The target was 5-hydroxyisourate hydrolase from Pseudomonadota.

Target sequence: MAGLTVHVLDIMNGIPGGGMRIDFLRLDGTDKFHLKTLFTNAEGRTDEPVLTSSDMMSGTFELMFHVKDYFRRGGTDATFFELVPVRFKIVSTHVHHHVPLVVAPWGYQSYMGT

Starting minibinder sequence: MSLKELLERFQKLLQYLPDKDYKLNIENNDELKEIFEKMEELAEKGKKEEFKKYLLKAAKEIFKNI

A model of the two together, with the target as the first chain:
């Protein structure tokens, strides 16, 4: 089933990254248009997909993960990353897009997941 | 942090993926085994910066096919 989903894994604490703010934006040239703000649930996912199959659209998008605030609320002084942007393109609206974030205060990785 | 604790941390994270039956096995992965053993050594010696780098390296190896 098509859709856009995310999953945050907090590798410093060995838990899902729950309660993290994510801003979802569409880019058009140099302009950024905020589409929605979501928060991860206790499993490090969002309760609803970022985009449902019916809301899928082609274009260039960015997920902005509020990693510093997440780690600070968990009692960690995150000093390096403020925000983690993950910018990607959706071409086929019939394909599921999954964007994991494996994150610590000092490093992260994101990739096209399954 | 001990090797056992490190393995339990990553195994716990794997349980939140769709294939919750995924089981971490480092016995057949010499590179990953060496990474975890190094992390245990670095943690015991208090080498925080190098430990952080190896934690990310372990995560890359574990999650690269997920």
């Amino acid at each position: 089933m098509a859709g856009l989903t995310v999953h945050v894994l907090d590798i410093m604490n060995g838990i899902p990254g729950g309660g993290m703010r994510i801003d979802f934006l569409r880019l058009d040239g140099t302009d950024k248009f905020h589409l929605k703000t979501l928060f991860t649930n206790a499993e490090g996912r969002t309760d609803e997909p970022v985009l449902t199959s019916s809301d899928m659209m082609s274009g260039t998008f960015e997920l902005m993960f509020h990693v510093k605030d997440y780690f600070r609320r968990g009692g960690t002084d995150a000093t390096f990353f403020e925000l983690v942007p993950v910018r990607f393109k959706i071409v086929s609206t019939h394909v599921h897009h999954h964007v994991p974030l494996v994150v610590a205060p000092w490093g992260y990785q994101s990739y096209m997941g399954t | 942090m001990s090797l056992k604790e490190l393995l339990e941390r990553f195994q716990k994270l794997l349980q939140y993926l769709p294939d919750k039956d995924y089981k971490l096995n480092i016995e057949n992965n010499d590179e990953l085994k060496e990474i975890f053993e190094k992390m245990e050594e670095l943690a015991e010696k208090g080498k925080k910066e190098e430990f952080k780098k190896y934690l990310l390296k372990a995560a890359k190896e574990i999650f690269k096919n997920i």

Every structure and every effect on binding described here was predicted by computation rather than measured.

The first mutant, L17Y/K52Q/L55K, was predicted to bind more weakly than the starting design, which remained the incumbent. In the binder, loop residue L17 had only grazed the target's H7, L9 and R45, while K52 and L55 in helix 3 lay against its W106. The mutant could not be placed reliably on the target, so its own contacts were unknown. A charged lysine at 55 may have been a poor partner for the indole ring.

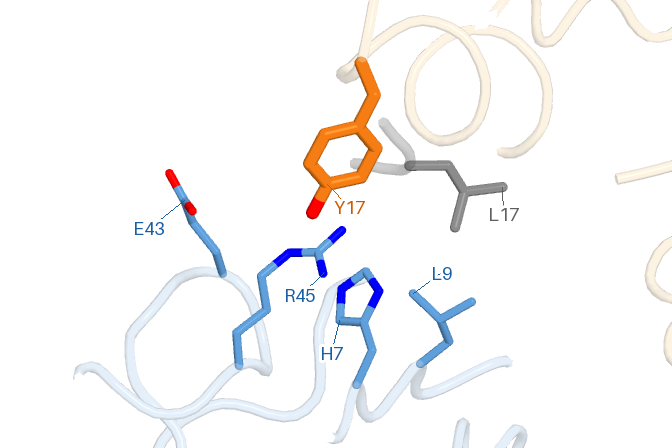
L17Y, overlaid on the incumbent's pose near target H7, L9, E43 and R45, with the old side chain gray, the new one orange and target residues blue. Here and below, any dashes link polar atoms that lie close in one sampled model; the text follows the consensus of the predictions, so the two can differ.

R9I/F10H/L13M/P18F seemed, in the model, to hurt binding. In helix 1, R9 had donated a hydrogen bond to the backbone of target M12, and L13 had nestled among target L9, I11, G14 and I15. Binder F10 and P18 had made little or no contact. No dependable pose emerged, and although an isoleucine side chain cannot supply arginine's hydrogen bond, that was only one possible cause.

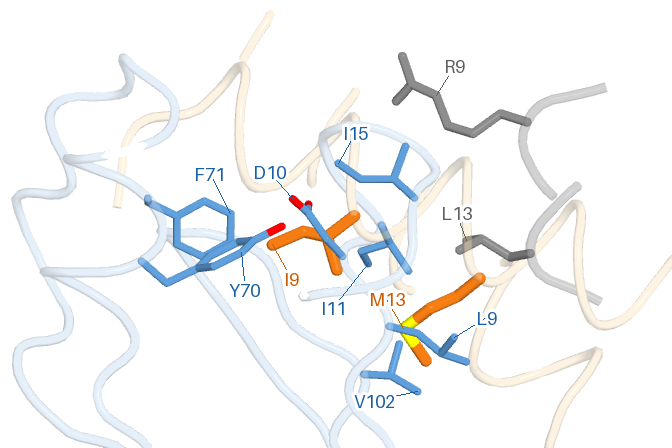
L13M and R9I, overlaid on the incumbent's pose, with target L9, D10, I11 and I15.

The L13Y/L55F/L56H/K60R change was computed to impair binding. It enlarged L13 and altered the face of helix 3, where L55 met target W106, L56 met W106 and G107, and K60 met Q109. The binding mode became uncertain. Burying the polar groups of tyrosine and histidine in place of leucines may have been costly.

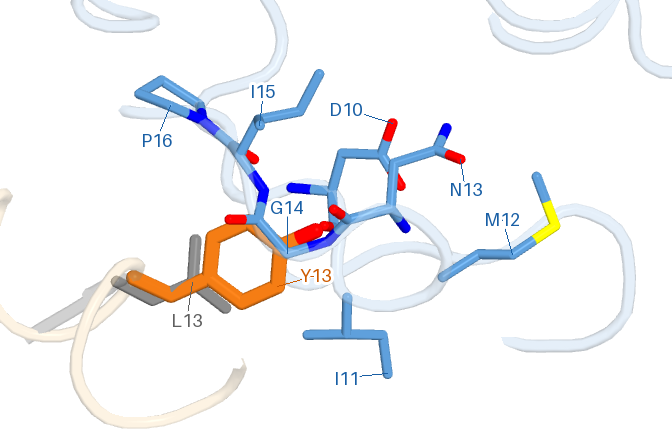
L13Y, overlaid on the incumbent's pose, with target D10, I11, G14 and I15.

Against the incumbent, R9E/P18F/A59Y/I66Y was expected to bind more weakly. Binder A59, in helix 3, had rested on target I11, and the terminal I66 had brushed target Y111, G113 and T114. The mutant found no convincing position. Plausibly, tyrosine crowded the space that alanine had filled, while glutamate could not donate the hydrogen bond made by R9.

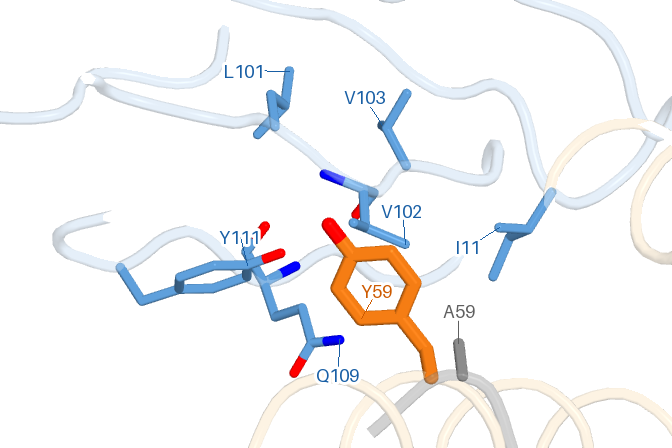
A59Y, overlaid on the incumbent's pose, with target I11, V102, Q109 and Y111.

L13F/L17Y/D30E appeared from the prediction to harm binding. Aromatic rings replaced the leucine beside target I11 and the one near target H7, whereas D30, in helix 2, had no lasting contact. With the pose unresolved, the contacts offered no explanation.

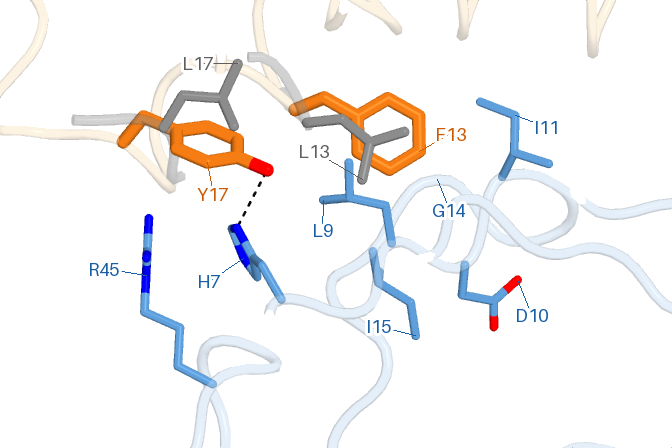
L13F and L17Y with target H7, L9, I11, I15 and R45.

The L13M/K52L/L55I/A59L change was predicted to weaken binding. All the new side chains were nonpolar, and they fell at positions facing target I11 or W106, yet no reliable complex was obtained. Hydrophobic character alone was evidently insufficient, perhaps because these close contacts also depended on shape.

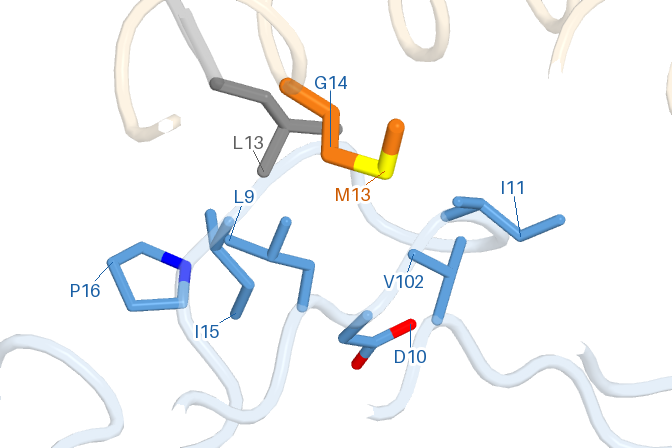
L13M with target L9, I11, G14, I15 and P16.

For L13M/L55H/L56N/A59T, the computed binding was again weaker than the incumbent's, and the placement was doubtful. Alongside the methionine in helix 1, this mutant made the helix 3 surface that covered target W106, G107 and I11 more polar. Asparagine at 56 was a reasonable suspect, since an amide is costly to bury without hydrogen-bond partners.

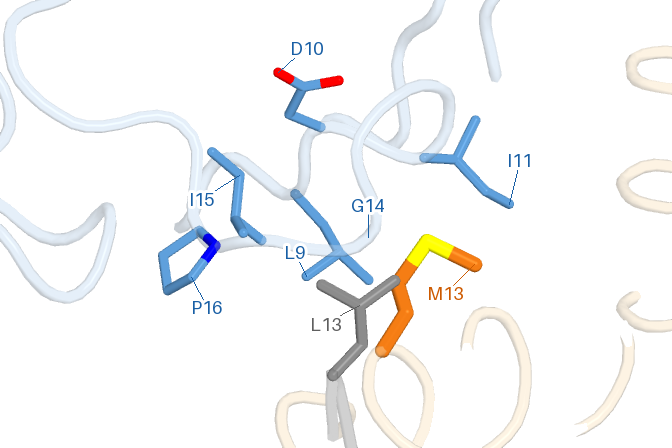
L13M with target L9, D10, I11, G14 and I15.

R9V/L56M/F63V/I66E looked detrimental to binding in the model. Binder F63, late in helix 3, had covered L9 and V102 on the target's strands, and valine offered much less surface. The mutant also gave up the arginine that bonded to target M12, swapped the leucine beside W106 and added a charge at the terminus. Without a trustworthy pose, these effects could not be separated.

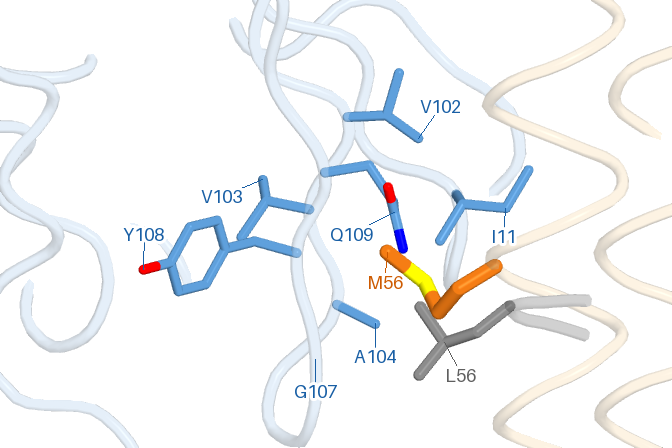
L56M with target I11, V102, G107, Y108 and Q109.

The L13F change, made alone, was computed to hurt binding and left the pose undefined. Leucine had fitted among target L9, I11, G14 and I15. Phenylalanine kept the nonpolar character, so the difficulty may have lain in fitting a broader, flatter side chain into this particular version of the interface.

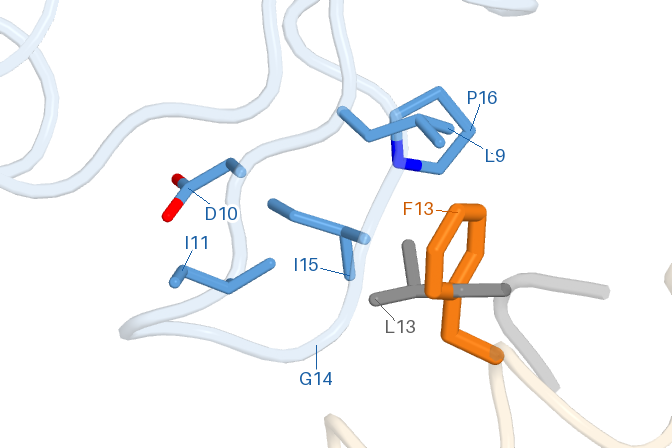
L13F, overlaid on the incumbent's pose, with target L9, I11, G14 and I15.

Relative to the incumbent, K12S/Y16S/L17E/F63L was predicted to bind less tightly. Binder Y16, in helix 1, had lain on target P16 and hydrogen-bonded through its backbone to R45, while K12 had only skimmed target G14 and I15. No settled pose was found. Losing the rings at both 16 and 63 probably removed useful packing, and glutamate put a charge near target L9.

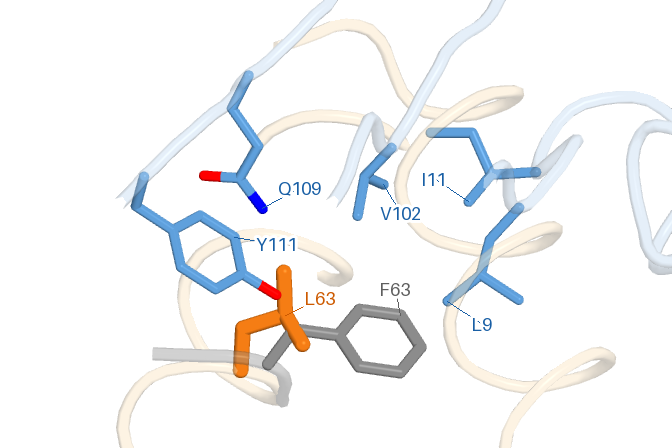
F63L, overlaid on the incumbent's pose, with target L9, I11 and V102.

L55H seemed not to matter for predicted binding and was not retained. Leucine had leaned on target W106, whereas histidine packed against target I11 and formed a hydrogen bond to its backbone. One interaction had apparently been traded for another of similar worth.

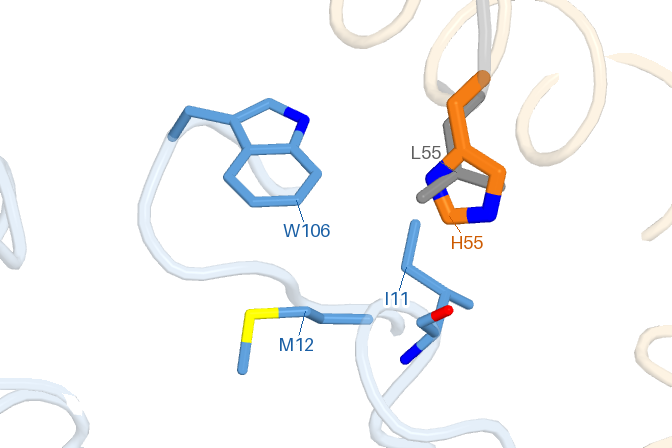
L55H with target I11, M12 and W106.

The L13I change was expected to reduce binding, and the mutant could not be positioned with confidence. Isoleucine has the same volume as leucine but branches closer to the backbone, which suggested that the patch around target L9, I11 and I15 was sensitive to shape.

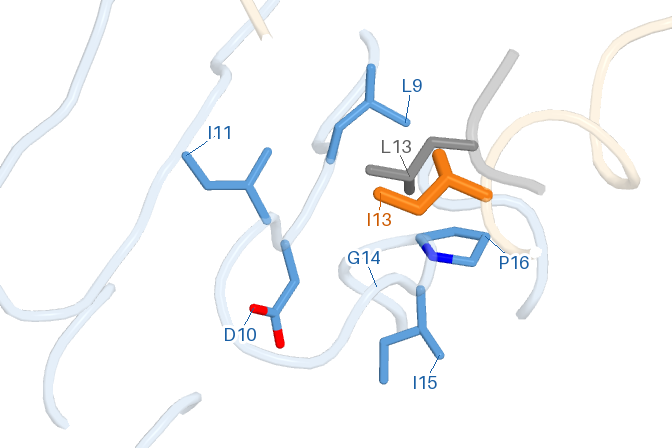
L13I with target L9, I11, G14, I15 and P16.

Compared with the incumbent, F63L was modelled as the weaker binder, with no clear pose. This mutant isolated the loss of the ring that lay on target L9 and V102. As with the earlier valine, a smaller aliphatic side chain probably covered too little of that nonpolar surface.

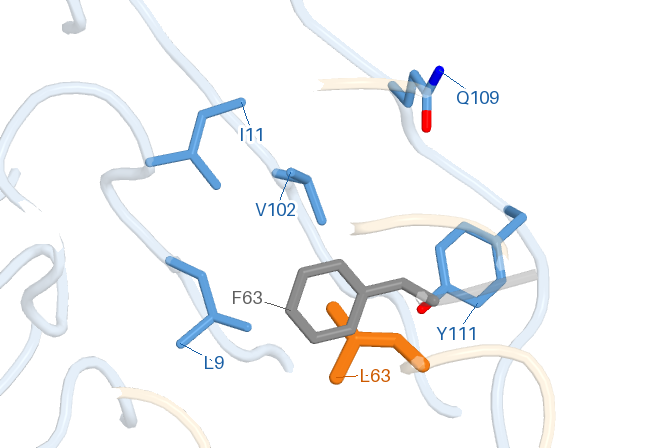
F63L with target L9, I11, V102, Q109 and Y111.

Q11L/L13M/E49D/K52Y appeared to hurt computed binding. Binder Q11 and E49 had no steady partners on the target, so suspicion fell on the methionine facing target I11 and the tyrosine facing W106. The pose was too uncertain to tell. Every mutant containing L13M had fared poorly, though none had tested it alone.

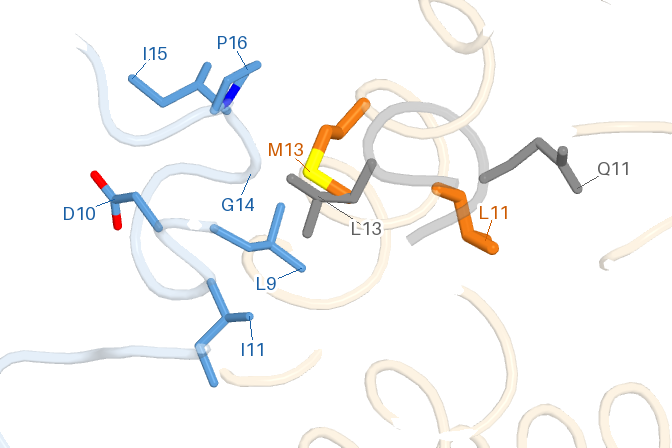
L13M and Q11L with target L9, I11, G14 and I15.

The K52R/L55H/I66V change was predicted to help binding, and this mutant became the incumbent. Binder R52 still packed on target W106, although the backbone hydrogen bond made by K52 was lost. H55 again packed on target I11 and bonded to its backbone, while V66 formed a backbone-to-backbone hydrogen bond with target T114, which isoleucine had only brushed. Because L55H alone had been neutral, the gain presumably required at least one of the other replacements.

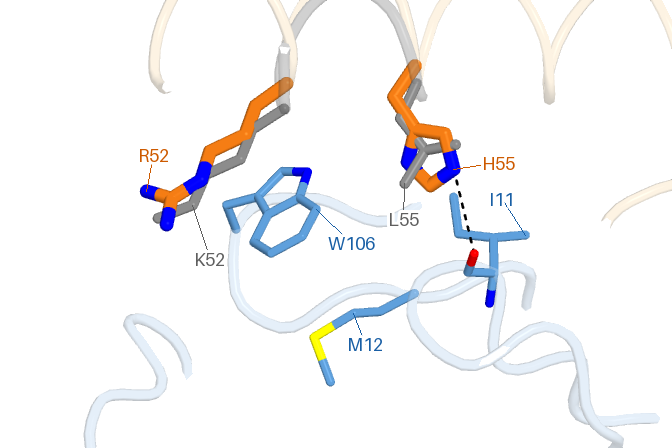
L55H and K52R with target I11, M12 and W106.

Against this new incumbent, K60V was predicted to bind more weakly and was set aside. The lysine had been in only light contact with target Q109, yet replacing it left no credible pose. So slight a contact did not explain the loss.

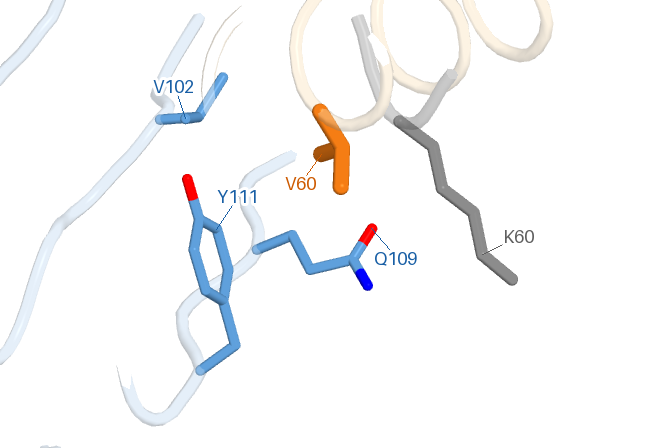
K60V with target V102, Q109 and Y111.

L17I seemed to help binding in the calculation and was carried into the incumbent, joining R52, H55 and V66. Isoleucine grazed target H7, L9 and R45 just as leucine had, so the contacts did not account for the improvement.

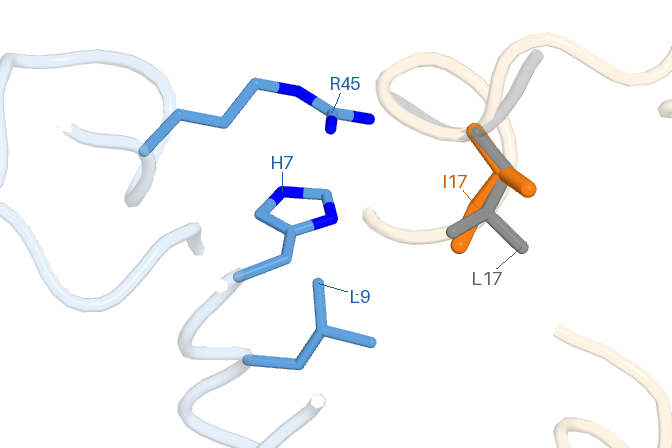
L17I with target H7, L9 and R45.

The L13F/I17Y/E44D/K60V change was predicted to strengthen binding greatly, and the mutant took over as incumbent. The binder shifted on the target. F13 kept the leucine's partners, target L9, I11, G14, I15 and P16, and added D10. Y17 packed on target H7, P16 and E43 and hydrogen-bonded to H7 and the backbone of E43, putting both its ring and its polar character to use where isoleucine had hardly reached. V60 extended the contact with target Q109 to V102 and Y111, while D44, in helix 2, made no steady contact, like the glutamate before it.

Elsewhere, binder Y16 gained target I15, and L56 gained target I11 and V102. Binder R9 no longer packed on G14, and Y16 lost its contacts with E43 and R45. L13F and K60V had each been unfavorable alone, and F13 with Y17 had fared poorly in the starting background. Their contribution therefore probably depended on the surrounding sequence and the shifted pose, and no single replacement could take the credit.

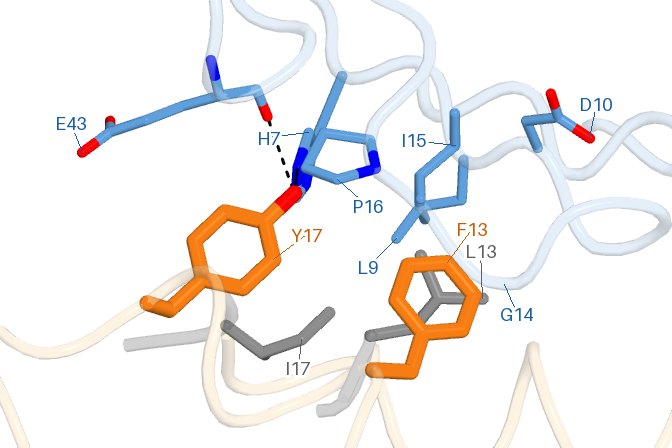
L13F and I17Y with target H7, L9, D10, I15, P16 and E43.

This mutant was the best design overall, with a confidently modelled interface and far better predicted binding than the start. It carried L13F/L17Y/E44D/K52R/L55H/K60V/I66V.

Final sequence: MSLKELLERFQKFLQYYPDKDYKLNIENNDELKEIFEKMEELADKGKKEEFRKYHLKAAVEIFKNV

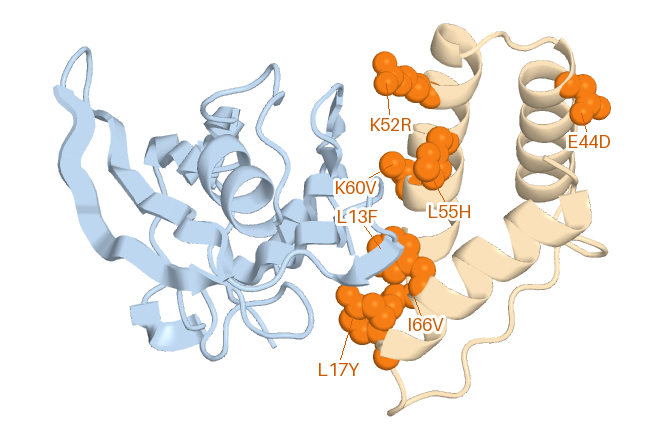
The final complex, with the target pale blue, the binder pale orange and side chains that differ from the start as orange spheres.

The predictions favored a binder that covered the target's nonpolar surface around L9, I11, P16 and V102 and made hydrogen bonds at its edges. From helix 1 and the following loop, that meant phenylalanine at 13 over target L9 and I11, tyrosine at 16 on I15 and P16, and tyrosine at 17 bonding to H7 and E43. From helix 3, it meant a long side chain such as arginine at 52 against target W106, histidine or leucine at 55, leucine at 56 spanning I11, V102 and W106, and an aromatic ring at 63 on L9. Valine at 60 suited target V102 and Y111 in the shifted pose. Binder K64 and V66 bonded to target T114 and R45 through their backbones, which implied no particular side chain.

The predictions disfavored shrinking binder F63, putting isoleucine at 13, and introducing F13 or V60 singly. Larger residues at 59, polar residues at 56 and methionine at 13 also appeared best avoided, although they were tested only alongside other replacements.